Engineer: The site on this MarR family transcriptional regulator from Frisingicoccus is mostly helical, with greasy side chains lying among acidic and basic ones. How can a nanobody cover the former without stranding the charges?

The target: MDKKFLPCVCMSARRAANALTAYYDKMFGPLKITVTQFSLMINIKSAGTTNITDLTRVVKLDKSTLTRTLAPLVEAGYIYSERGQNRREVLLSLTEKGQQKMAEAFPIWRKMQQEMIELLGGEQEAEKFVDTLIRLQELKQR

The starting nanobody, numbered sequentially along its chain: QVQLQESGGGLVQAGGSLRLSCAASGSISSSNSMGWYRQAPGKQREFVAISQRRITDYAGSVKGRFTISRDNAKNTVYLQMNSLEPEDTAVYYCNVNQGVDFYWGQGTQVTVSA

Predicted complex (target, then binder):
């Protein structure tokens, strides 16, 4: 009896990430934000006030990508951006409009999370799946 | 609900060492992010170190001097602070990030005298 070979792990993960991103972005469409923008705003909300350098470490994006992703949120009035006392430091916080946008987004996000939990076979299976994804990120430390 | 209890702060001379601890109660997995932040008087709270599973990262100002470690069996995160400088004086806060649920400790004072 021949063993079945596992499909390419890398390509399987990439296709899954693309599908998830597209689905979450579709569900966030009425609010005119993306899942990446939602993620940035929740991390800024948690910090209260943060800066670009600290935020890169939390959201695990390079500075150029983070700067490009923040720009539309500043333009839309969701994020307040100003220079700190150290002239090269850019400080970030949510505006009142940004706080309201997050309040609208949370119920949509919660519904999508429940859908994913069901798709993955329940809470325990969903937890194992997320843990596996984080374990793969450890490859960056090699 | 997650509750966080920091300990290990105090007064130390420059060049000295301290070890901070943060015990978390409640439902936490190794996949949740745990970390340390600090806030000096008149300044914003700033990132110090983060641990998620076996991934660690540090602010540039503390890299090489501070080490974050984690005991998942005790739901505890540590910050070993060596070669302390007066600029490290701050209230140090423990943080747990579960995605959209974020928890903060009450903070522990670290004071480094010249």

Analyst: Every structure and outcome here is computed, and none is measured. In the starting model, the binder's CDR1 and CDR2 face the target's helix around Asp131 and Glu138, while CDR3 meets its Phe38 and Ile42.

Engineer: The first step is Ser31Leu, in CDR1. What happens?

Analyst: It ranks higher and becomes the working design. Serine hydrogen-bonds to the target's Asp131, whereas leucine lies against Glu127, Val130, Asp131 and Ile134. That nonpolar coverage seems to outweigh losing both serine's bond and the one from binder Gln52 to target Lys60.

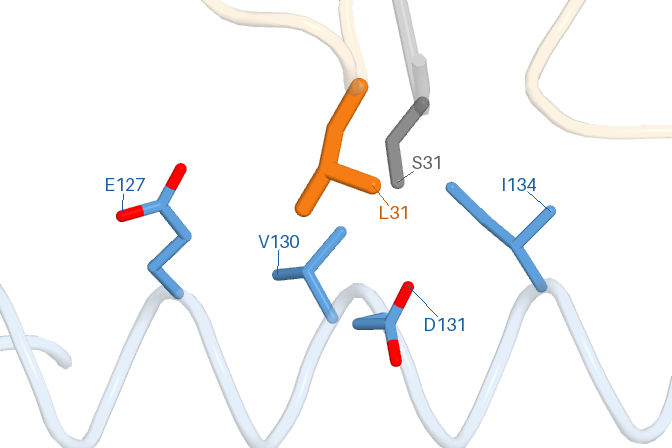
Ser31Leu beside target Glu127, Val130, Asp131 and Ile134, with the old side chain gray, the new orange and the target blue. Here and below, any dashes link polar atoms that lie close in one sampled model; a bond that most other predictions lack is treated as absent in the text.

Engineer: What about Arg53Tyr, in CDR2?

Analyst: That ranks far lower. Arginine forms salt bridges with the target's Asp131 and Glu138, despite the like charge of nearby Arg135. Tyrosine yields no reliable pose, plausibly because a neutral ring cannot replace those bridges.

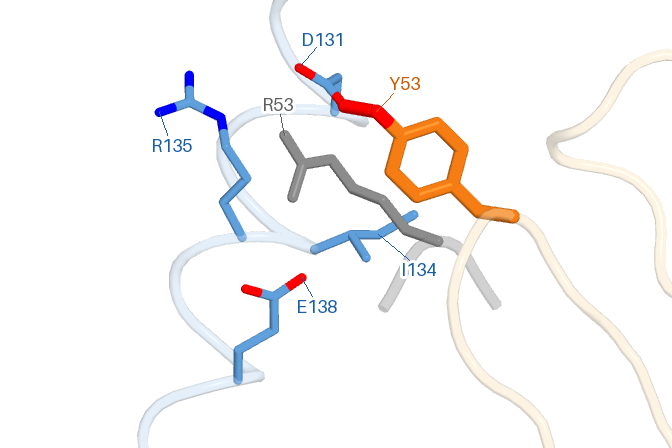
Arg53Tyr with target Asp131, Ile134, Arg135 and Glu138.

Engineer: And Asn32Ala/Arg53Gly/Arg54Leu/Val100Ile together?

Analyst: The set is far inferior by the score. Gly53 only grazes the target's Ile134, and Leu54 touches Glu138 without the former backbone hydrogen bond. Ile100 keeps valine's partners, and position 32 makes no steady contact either way. I suspect the missing salt bridges, but no swap is isolated.

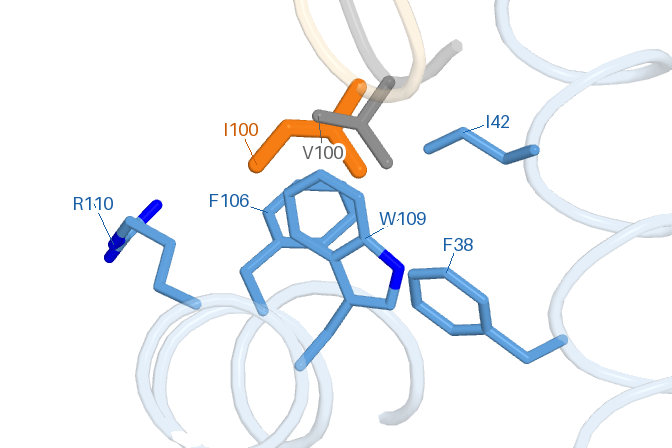
Val100Ile with target Phe38, Ile42, Phe106, Trp109 and Arg110.

Engineer: How does Ser30Arg/Arg54Lys fare?

Analyst: It ranks higher, so both swaps carry forward. Where serine had no steady partner, Arg30 bridges to the target's Asp131. Lys54 retains the backbone bond and packing at Glu138, and binder Ile55 picks up target Ile134. The added charge pair is a plausible cause, though the swaps share the credit.

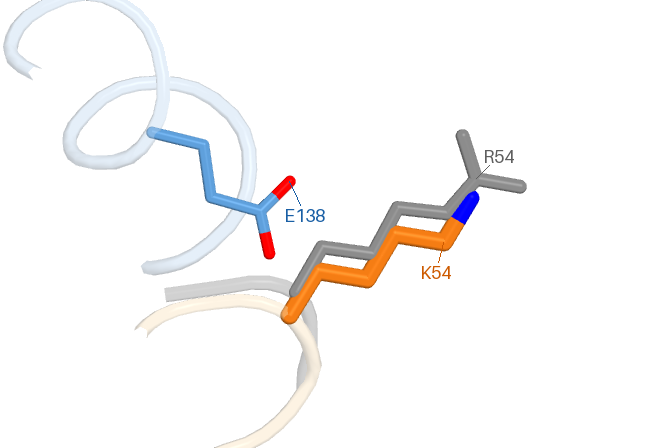
Arg54Lys beside target Glu138.

Engineer: Next is Arg30Gln/Arg53Trp/Val100Leu/Phe102Ile.

Analyst: This ranks far lower, with no dependable pose. It removes both arginines that pair with the target's Asp131 and reshapes CDR3's nonpolar contacts around Ile42. Either could hurt.

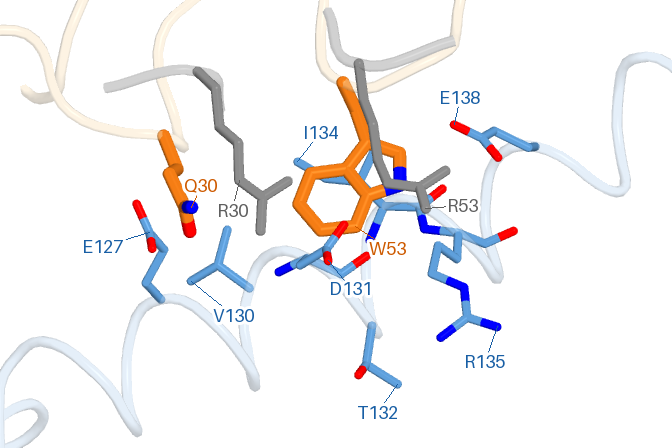
Arg53Trp and Arg30Gln laid onto the earlier pose, near target Glu127, Asp131, Arg135 and Glu138.

Engineer: What does Tyr58Asp do in CDR2?

Analyst: It is inferior by the score. Both residues bond to the target's Arg57 through their backbone, so the contacts leave the drop unexplained.

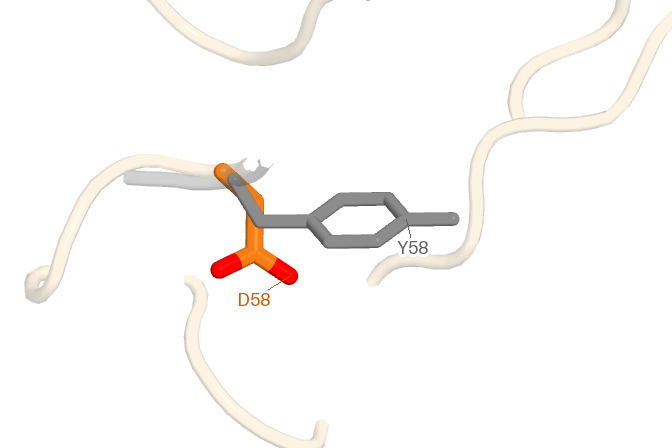
Tyr58Asp, with no target residue close enough to draw.

Engineer: And its neighbor, Asp57Gln?

Analyst: The variant ranks lower. The binder's aspartate forms a salt bridge with the target's Arg57, while glutamine merely brushes Arg57 and Lys60. This basic patch appears to prefer an acidic partner.

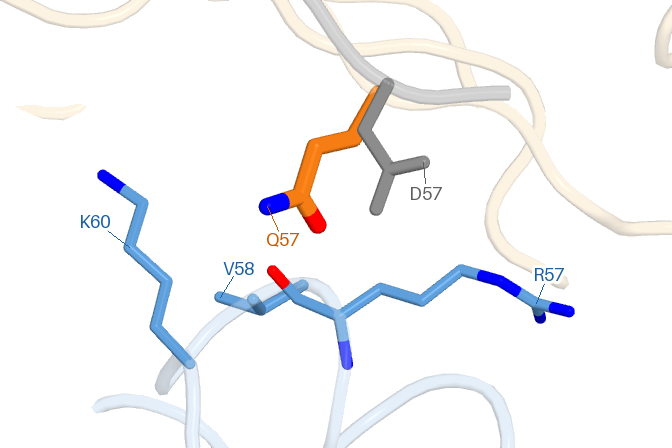
Asp57Gln with target Arg57, Val58 and Lys60.

Engineer: What comes of Asn97Leu, in CDR3?

Analyst: It ranks about level and is not kept. Asparagine skims the target's Asn43, and leucine skims Ile42 and Asn43. Elsewhere contacts come and go: binder Phe47 gains target Val58, for example, while binder Phe102 trades Ile42 for Lys45.

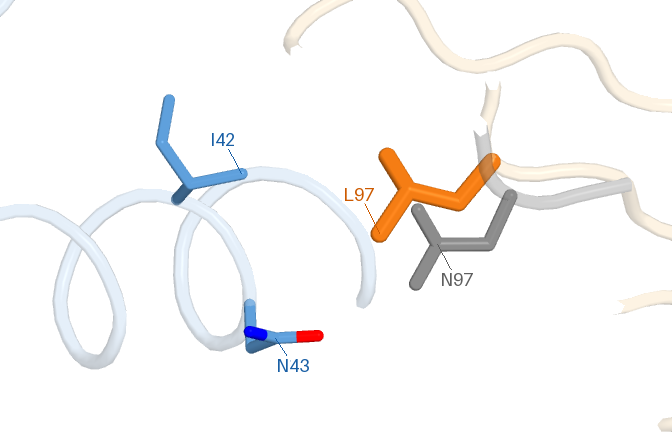
Asn97Leu with target Ile42 and Asn43.

Engineer: How about Arg53Phe?

Analyst: Far inferior by the score, and no trustworthy pose emerges. Like tyrosine, phenylalanine offers bulk without charge, which suggests that the target's Asp131 and Glu138 need a cation here.

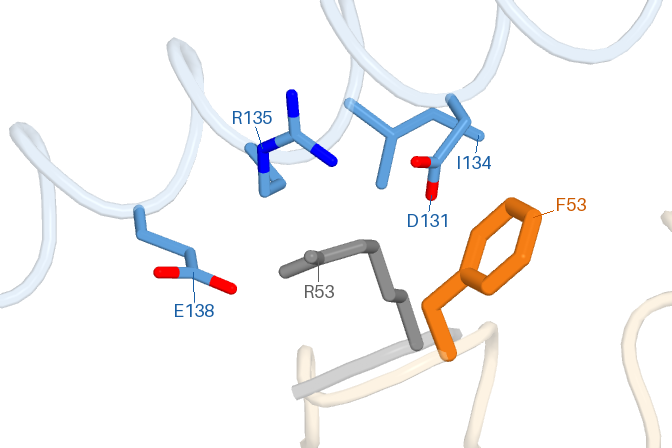
Arg53Phe with target Asp131, Ile134, Arg135 and Glu138.

Engineer: Now take Lys54Arg/Ile55Phe/Tyr58Lys/Gly99Arg.

Analyst: That ranks far lower, and the model cannot place it with confidence. Arginine at 54 was accommodated at the start, so suspicion falls more on the others. Phenylalanine might crowd the target's Ile134, Gln137 and Glu138, where isoleucine rests, and the new charges arrive near its Arg57 and Ile42.

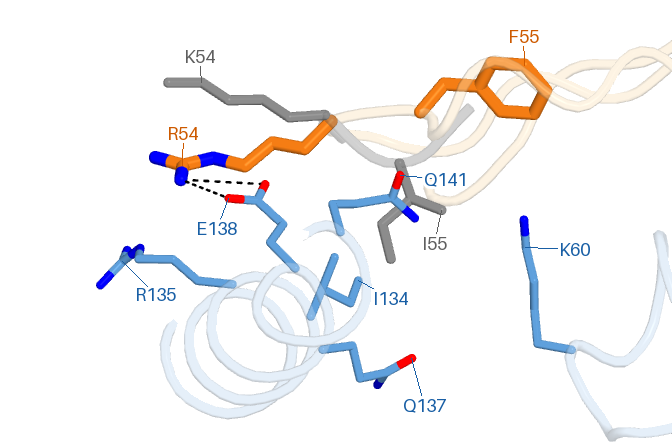
Ile55Phe and Lys54Arg near target Ile134, Gln137, Glu138 and Gln141.

Engineer: What if the only swap is Lys54Gly?

Analyst: The design ranks far lower. Glycine loses both the packing and the backbone bond to the target's Glu138. Binder Arg53 also loses its bridge to Glu138, and Leu31 leaves target Ile134, although Arg30 gains a bridge to Glu127. Glycine may make the loop too flexible.

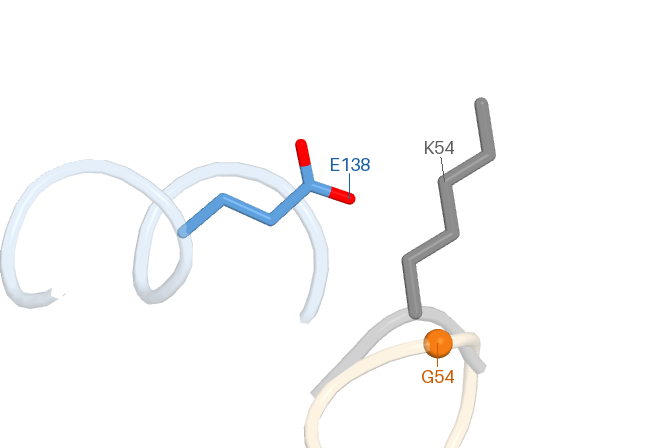
Lys54Gly beside target Glu138.

Engineer: And Lys54Ile?

Analyst: It too is far inferior by the score. Isoleucine touches the target's Glu138, but the backbone bond disappears, as does binder Arg30's bridge to Asp131. With glycine and leucine also lacking that bond, I infer that a long, basic side chain helps seat this loop.

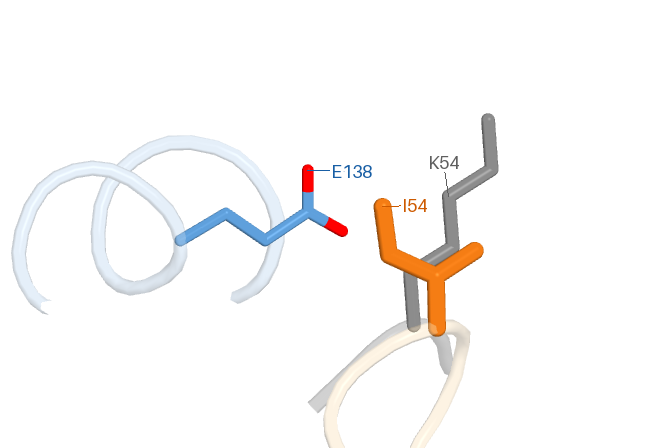
Lys54Ile beside target Glu138.

Engineer: Where does Asn32Ala/Ser33Ala/Asn97Leu/Val100Ile land?

Analyst: It ranks higher and is the new working design. Ile100 stays against the target's Phe38, Phe106 and Trp109, exchanging Ile42 for Arg110. Leu97 remains peripheral, and positions 32 and 33 have no steady contact before or after. Binder Arg30 adds a bridge to target Glu127, and Phe47 reaches target Val58. A fuller fit in the aromatic patch may help, but only Asn97Leu has appeared alone, and it made little difference.

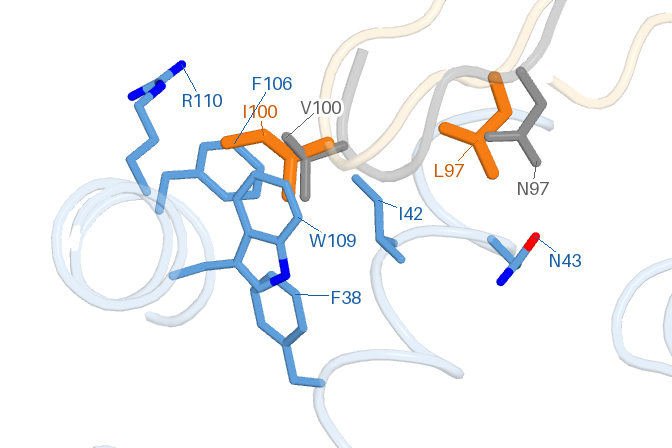
Val100Ile and Asn97Leu with target Phe38, Ile42, Asn43, Phe106, Trp109 and Arg110.

Engineer: What is the effect of Tyr58Gln?

Analyst: The ranking is essentially unchanged, so tyrosine stays. The backbone bond to the target's Arg57 survives. The ring therefore looks dispensable, and aspartate's earlier penalty may reflect its charge or short length.

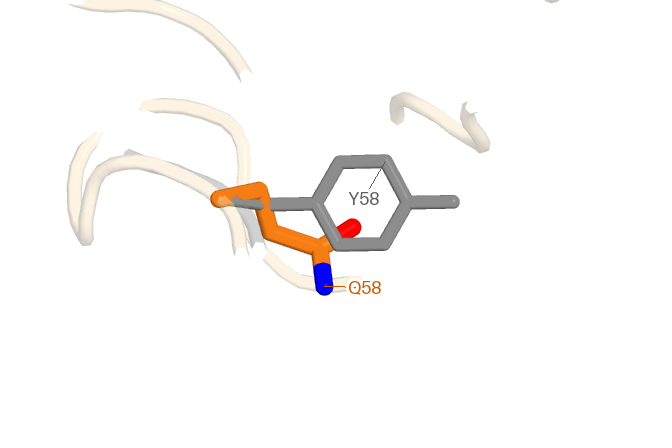
Tyr58Gln, with no target residue near enough to show.

Engineer: And Phe102Ser, in CDR3?

Analyst: It ties, roughly, and is not adopted. Phenylalanine rests on the target's Ile42, Lys45 and Ser46. Serine touches only Ser46 but hydrogen-bonds to it, and binder Leu97 now contacts it too, perhaps offsetting the lost ring.

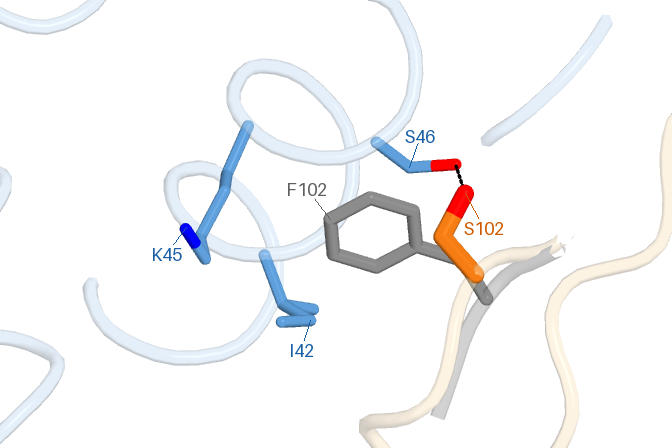
Phe102Ser with target Ile42, Lys45 and Ser46.

Engineer: What of Leu31Tyr/Ile50Met/Ala59Leu/Ile100Glu?

Analyst: The combination ranks far lower and gives no credible pose. Glutamate puts a charge where isoleucine met the target's Phe38, Phe106 and Trp109, which is probably costly. Tyrosine could also overfill leucine's place by Val130, while binder positions 50 and 59 had only grazed target Arg57. The blame cannot be divided.

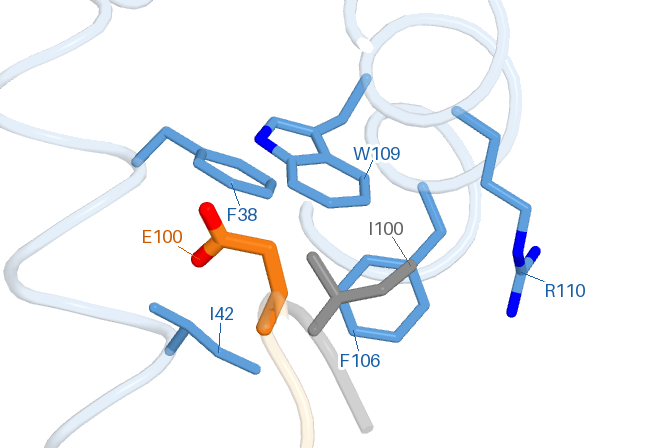
Ile100Glu laid onto the earlier pose, with target Phe38, Phe106, Trp109 and Arg110.

Engineer: And Ser29Asn/Asp57Glu/Tyr58Leu/Phe102Leu?

Analyst: By the score it is far inferior. Asn29 gains a hydrogen bond to the target's Glu127 and Glu57 a bridge to Lys60, but Leu58 loses the backbone bond to Arg57, and Leu102 retains only Ser46. Hydrogen bonds also vanish from binder Phe47, Gln52 and Trp104 to target Asp54, Lys60 and Ser46, respectively. Such scattered losses suggest a shifted fit, traceable to no single swap.

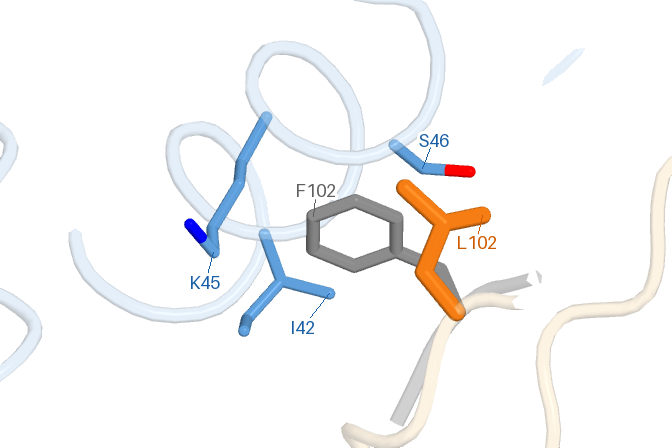
Phe102Leu with target Ile42, Lys45 and Ser46.

Engineer: Which design comes out best overall?

Analyst: The one carrying Ser30Arg/Ser31Leu/Asn32Ala/Ser33Ala/Arg54Lys/Asn97Leu/Val100Ile. It ranks far higher than the start, with a confidently predicted interface, though real binding is unknown.

Its sequence: QVQLQESGGGLVQAGGSLRLSCAASGSISRLAAMGWYRQAPGKQREFVAISQRKITDYAGSVKGRFTISRDNAKNTVYLQMNSLEPEDTAVYYCNVLQGIDFYWGQGTQVTVSA

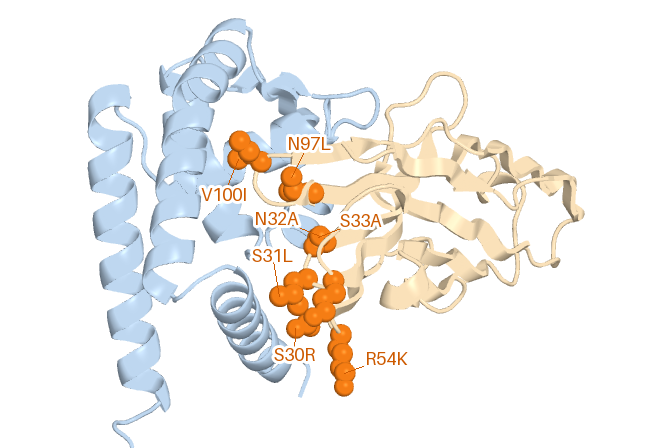
The final complex, with the target pale blue, the binder pale orange and side chains that differ from the start as orange spheres.

Engineer: So what does this target want from a binder?

Analyst: The predictions favor positive charge facing its acidic helix: binder Arg53 between target Asp131 and Glu138, lysine or arginine at 54 beside Glu138, and probably Arg30 by Glu127 and Asp131. They favor aliphatic side chains on its nonpolar patches, with binder Leu31 over Val130 and Ile134, Ile55 by Ile134, and isoleucine or valine at 100 against Phe38, Phe106 and Trp109.

Near the target's Arg57, they favor keeping binder Asp57 and the backbone bonds from positions 47 and 58. Glutamine at 58 and serine at 102 are tolerated. They disfavor aromatics at 53, glycine or isoleucine at 54, glutamine at 57 and aspartate at 58, and, on evidence from a combined step only, an acid at 100.